# Antibody variants against a 4-oxalocrotonate tautomerase-like protein

The target is a 4-oxalocrotonate tautomerase-like domain-containing protein: MPHLTVQIREETLDGSIESKLIRALTDAVAAVVGDWARAVAVVELFGVPEHRWGTGGIPGEAPAPVITLVMREGGLTHPQIPDAPARLIKSLTEAAVTVLGEAVRKQVTVLIAGVPAGRSGVGGDVV

The starting antibody Fv, with heavy (HC) and light (LC) chains each numbered sequentially: VH: QITLKESGPTLVKPTQTLTLTCTFSGFSLSTPGMAVSWIRQPPGKALEWLALILSNDSKYNNPSLKSRLTVTKDTSKNQVVLTMTNMDPVDTATYYCARSFQHLAFDYWGQGTLVTVSS VL: DIQMTQSPSSLSTSVGDRVTITCRASQGVGYMLAWYQQKPGKAPKLLIYEVYSLRSGVASRFSGSGSGTDFTFTISSLQPEDVATYFCQQGNGTPLTFGQGTKLEIK

Every complex described here is a computed model, and every binding outcome is a prediction, not a measurement.

## The helix around target W36 and the CDR3 loops

Compared with the starting design, the variant carrying HC S58L + HC L104W + LC G93S shows a large gain in predicted affinity. In CDR-H3, HC L104 lies against target W36, and the broader tryptophan reaches A39 as well. The other two positions previously had no lasting contact: now HC L58 in CDR-H2 meets target A39, and LC S93 in CDR-L3 meets D35. LC N92 adds a backbone hydrogen bond to D35, while LC Y31 loses W36 and LC S67 loses Q80. Fuller burial of this partly hydrophobic helix may explain the gain, though no single change can be credited. This variant becomes the parent, the design on which further changes are made.

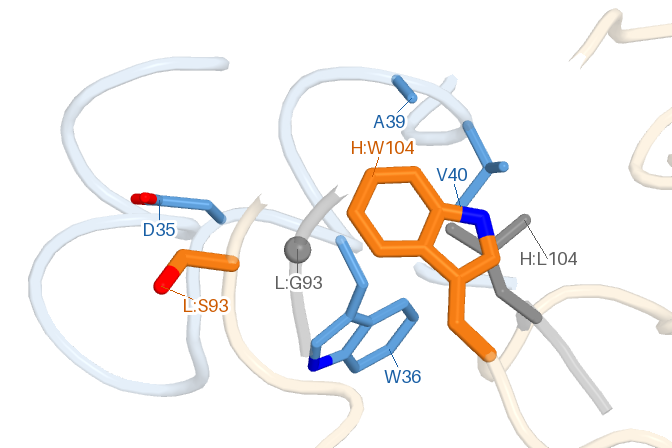
HC L104W and LC G93S beside target D35, W36, A39 and V40, with old side chains gray, new ones orange and target residues blue. Only one of the repeated predictions is pictured each time, with dashes for its possible hydrogen bonds; only those that persist from model to model count as bonds in the text.

After HC F101W + HC H103T + LC Y52T, the binder is predicted to bind far more loosely. In the parent, HC F101 touches target V127, HC H103 touches W36, and LC Y52 in CDR-L2 covers H78 and P79. The variant enlarges one ring and removes the others, which could spoil the fit, but it cannot be placed reliably on the target and the cause stays open. The parent is kept.

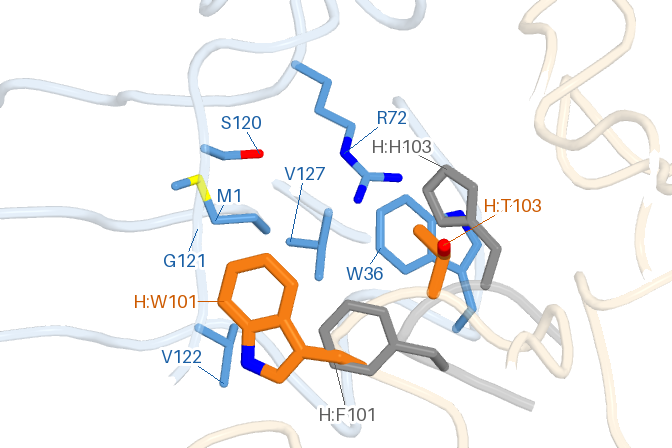
HC F101W and HC H103T with target M1, W36, R72, V122 and V127.

## The target's H78–I81 loop and the flanks of CDR-H3

LC G30Y + LC E50D + LC Y52W appears strongly detrimental to modeled binding. All three positions face one target loop: LC G30 in CDR-L1 grazes Q80 and I81, the backbone of LC E50 hydrogen-bonds to H78, and LC Y52 rests on H78 and P79. Added bulk may crowd this loop, although there is no dependable model of the new contacts. The changes are dropped.

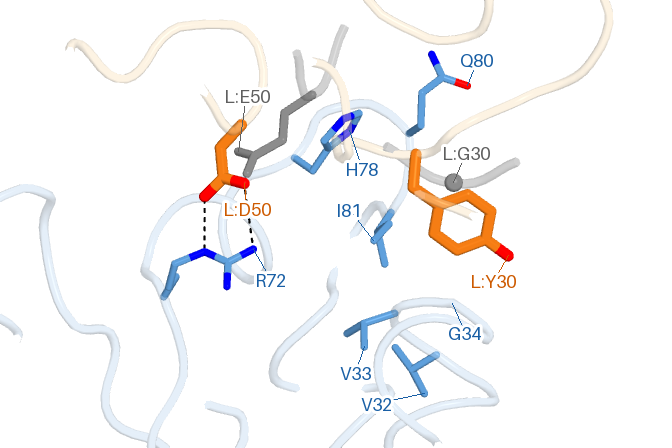
LC G30Y and LC E50D with target V33, R72, H78, Q80 and I81.

Relative to the parent, the binder carrying HC A105I shows essentially no change in predicted affinity. Neither side chain at this CDR-H3 position stays in touch with the target, so the extra hydrophobic surface presumably has nothing to bury against. Alanine stays.

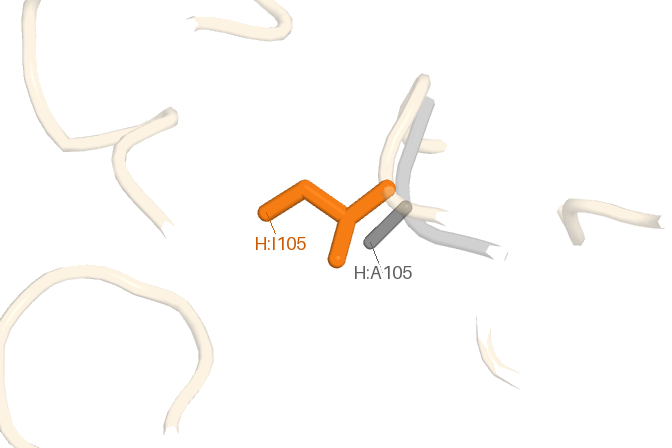
HC A105I, with no target residue near enough to be drawn.

After HC L54F + HC Q102D + LC G30L, the binder is expected to bind much more weakly. HC F54 in CDR-H2 extends the leucine's contact with target A39 to V40. HC D102 keeps the glutamine's packing and hydrogen bond to the backbone at target M1, and adds a salt bridge to R72. LC L30 reaches target V33, where glycine only skirted Q80 and I81. Meanwhile HC H103 loses W36 and the framework residue LC F71 loses Q80. These mixed shifts do not readily explain so large a decline. The parent is kept.

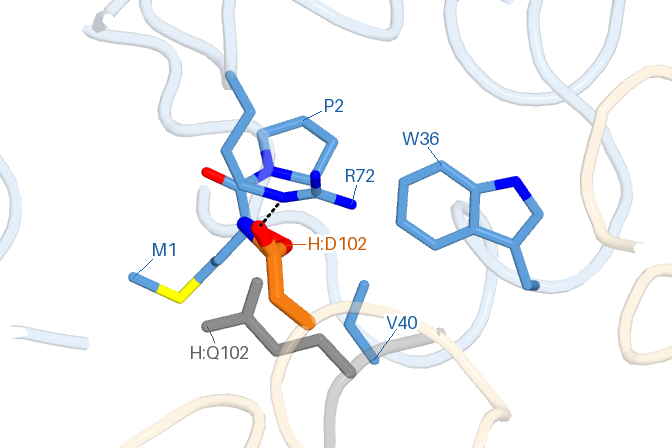
HC Q102D with target M1, P2, W36, V40 and R72.

LC G30Y on its own appears highly detrimental to predicted binding. Tyrosine presses against target I81, which glycine only brushes, and LC Y31 gains contact with Q80 as LC F71 loses it. The large ring probably disturbs how the target loop sits against the light chain. It is not carried forward.

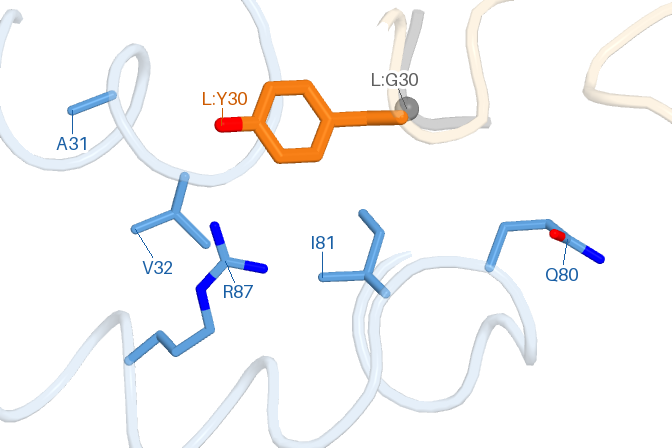
LC G30Y with target A31, V32, Q80, I81 and R87.

In comparison to the parent, the binder carrying HC W104F + LC G30E + LC Y52F shows a gain in computed affinity. HC F104 still covers target W36 and A39, and LC F52 still covers H78 and P79, suggesting that a plain phenyl ring suffices at both sites. LC E30 now lies along target V33, G34 and I81. LC Y31 regains W36 and LC E50 forms a salt bridge with R72, while the links from HC L54 to A39, LC F71 to Q80 and the LC N92 backbone to D35 lapse. The benefit cannot be assigned to one change, and all three pass into the new parent.

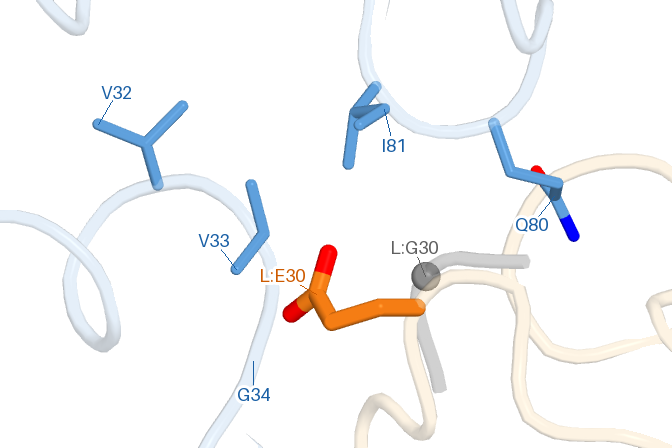
LC G30E with target V32, V33, G34, Q80 and I81.

After LC E30H, the binder is predicted to bind about as before. Histidine meets the same target residues as glutamate, V33, G34 and I81, so the negative charge seems to matter little beside this uncharged patch. The parent keeps glutamate.

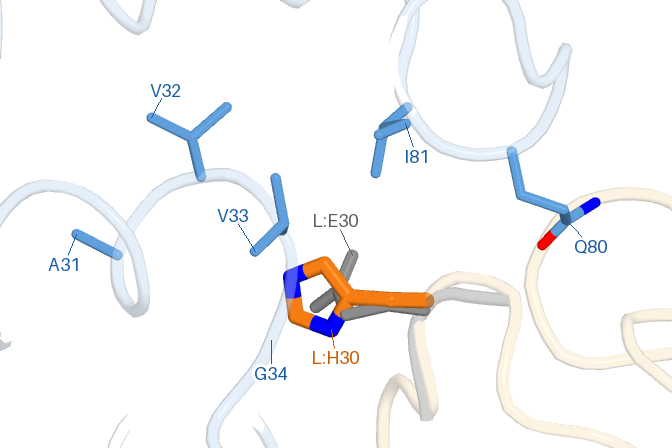
LC E30H with target V33, G34, Q80 and I81.

## CDR-H2 and CDR-L1

HC L58M + LC Y31S + LC V51Y appears severely detrimental to modeled binding. In the parent, HC L58 touches target A39, LC V51 touches H78, and LC Y31 spans W36, G75, H78 and I81. Serine is too short to bridge helix and loop in this way, which is a plausible cause. With no trustworthy model of the complex, however, the other changes remain suspects. None is retained.

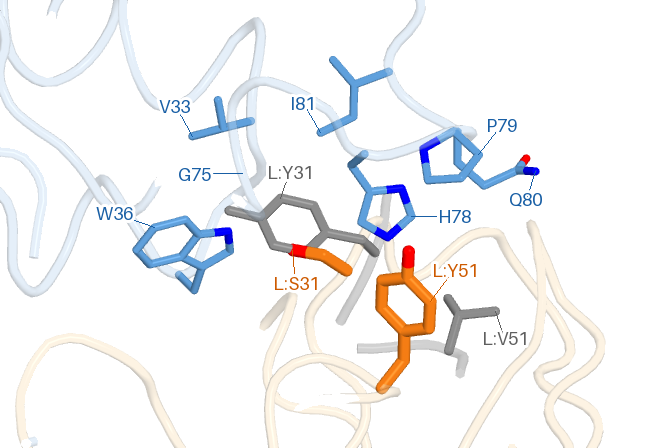
LC Y31S and LC V51Y with target W36, G75, H78, P79 and I81.

Against the parent, the binder carrying HC L54R shows a large loss of predicted affinity. The leucine only just reaches target A39 and V40, yet with arginine no convincing bound arrangement emerges. A long, charged side chain is probably hard to accommodate beside these nonpolar residues. Leucine stays.

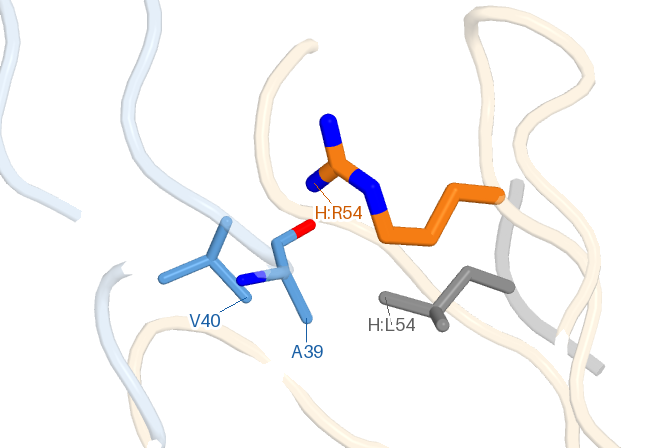
HC L54R with target A39 and V40.

After HC T31S + HC N56G + LC Y31S, the binder is expected to hold the target far more loosely. Each change trims a side chain: HC T31 in CDR-H1 contacts target V122, HC N56 grazes A39, and LC Y31 links W36 to the H78 loop. The new contacts cannot be modeled with confidence. The recurrence of LC Y31S in a poor variant points to the tyrosine without isolating it. The parent is unchanged.

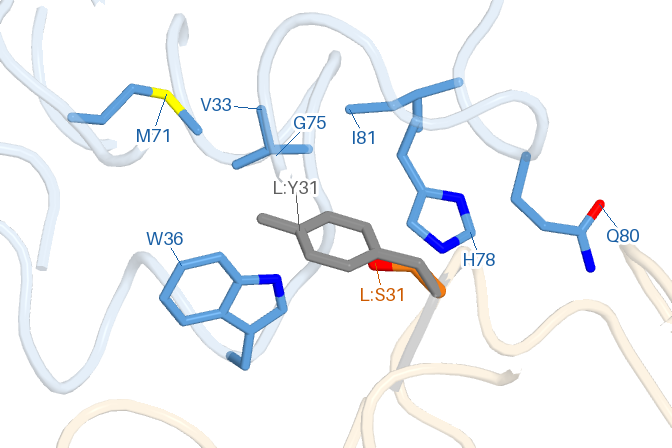
LC Y31S, with the variant laid onto the parent's pose, beside target W36, G75, H78 and I81.

LC E30A appears beneficial to predicted binding. Alanine gives up the glutamate's contacts with target V33, G34 and I81, and its backbone instead hydrogen-bonds to Q80. LC Y31 also reaches Q80, although the salt bridge from LC E50 to R72 disappears. A small side chain may let CDR-L1 settle closer to the target loop. This variant becomes the parent.

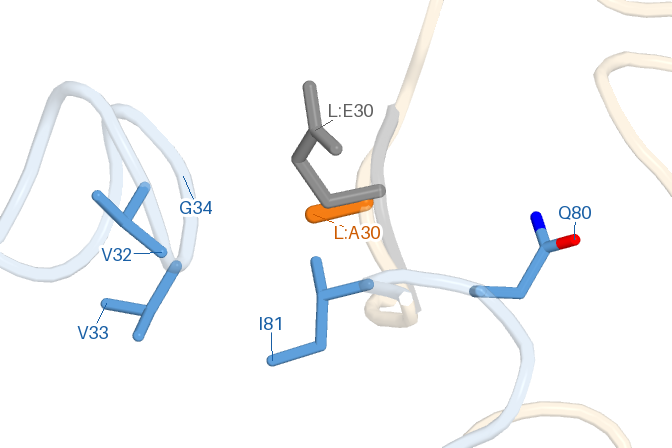
LC E30A with target V33, G34, Q80 and I81.

Compared with this parent, the binder carrying LC Y31F + LC E50H + LC V51T shows a steep loss of computed affinity. All three original residues engage target H78: LC Y31 and LC V51 by packing, LC E50 through its backbone. The variant removes a hydroxyl, replaces an acid and makes a nonpolar side chain polar. It finds no reliable placement, so these effects cannot be separated, and it is set aside.

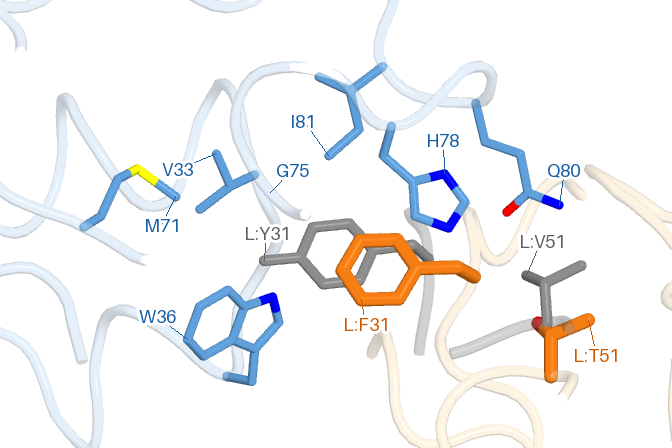
LC Y31F and LC V51T with target W36, G75, H78, Q80 and I81.

After HC L58V + HC F101L + LC Y31T, the binder is predicted to bind more loosely. HC V58 no longer holds target A39, and HC L101 keeps V127 but loses V122. LC T31 keeps H78 and I81 but loses W36, G75 and Q80, and HC H103 also leaves W36. The smaller side chains seem to leave the interface underfilled. The parent is kept.

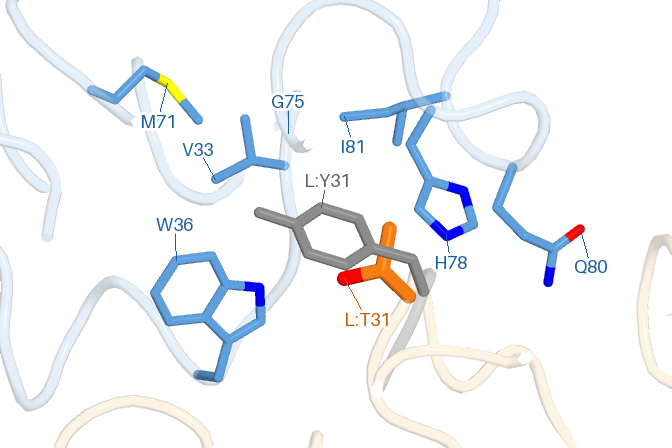
LC Y31T with target W36, G75, H78, Q80 and I81.

## The interface as a whole

The best design carries HC S58L + HC L104F + LC G30A + LC Y52F + LC G93S relative to the start. It is predicted to bind far better, and its interface is modeled with confidence.

Its sequence: VH: QITLKESGPTLVKPTQTLTLTCTFSGFSLSTPGMAVSWIRQPPGKALEWLALILSNDLKYNNPSLKSRLTVTKDTSKNQVVLTMTNMDPVDTATYYCARSFQHFAFDYWGQGTLVTVSS VL: DIQMTQSPSSLSTSVGDRVTITCRASQGVAYMLAWYQQKPGKAPKLLIYEVFSLRSGVASRFSGSGSGTDFTFTISSLQPEDVATYFCQQGNSTPLTFGQGTKLEIK

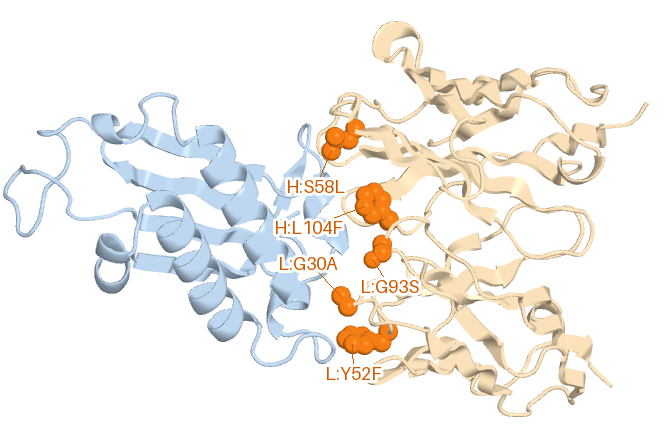
The final complex, with the target pale blue, the binder pale orange and side chains that differ from the start as orange spheres.

The predictions favor hydrophobic cover for target W36 and A39, with an aromatic ring at HC 104 and leucine at HC 58, alongside polar LC N92 and LC S93 to hydrogen-bond with D35. At the target's H78–I81 loop, they favor tyrosine at LC 31, valine at LC 51, a phenyl ring at LC 52 and a small alanine at LC 30, with backbone hydrogen bonds to H78 and Q80. HC F101 on target V122 and V127 and HC Q102 on M1 are retained. Most of these preferences rest on combined changes.

The clearest things to avoid, each tested alone, are tyrosine at LC 30 and arginine at HC 54. Every variant that replaces LC Y31 also fares worse in the predictions, and a salt bridge to target R72 is no guarantee of better predicted binding.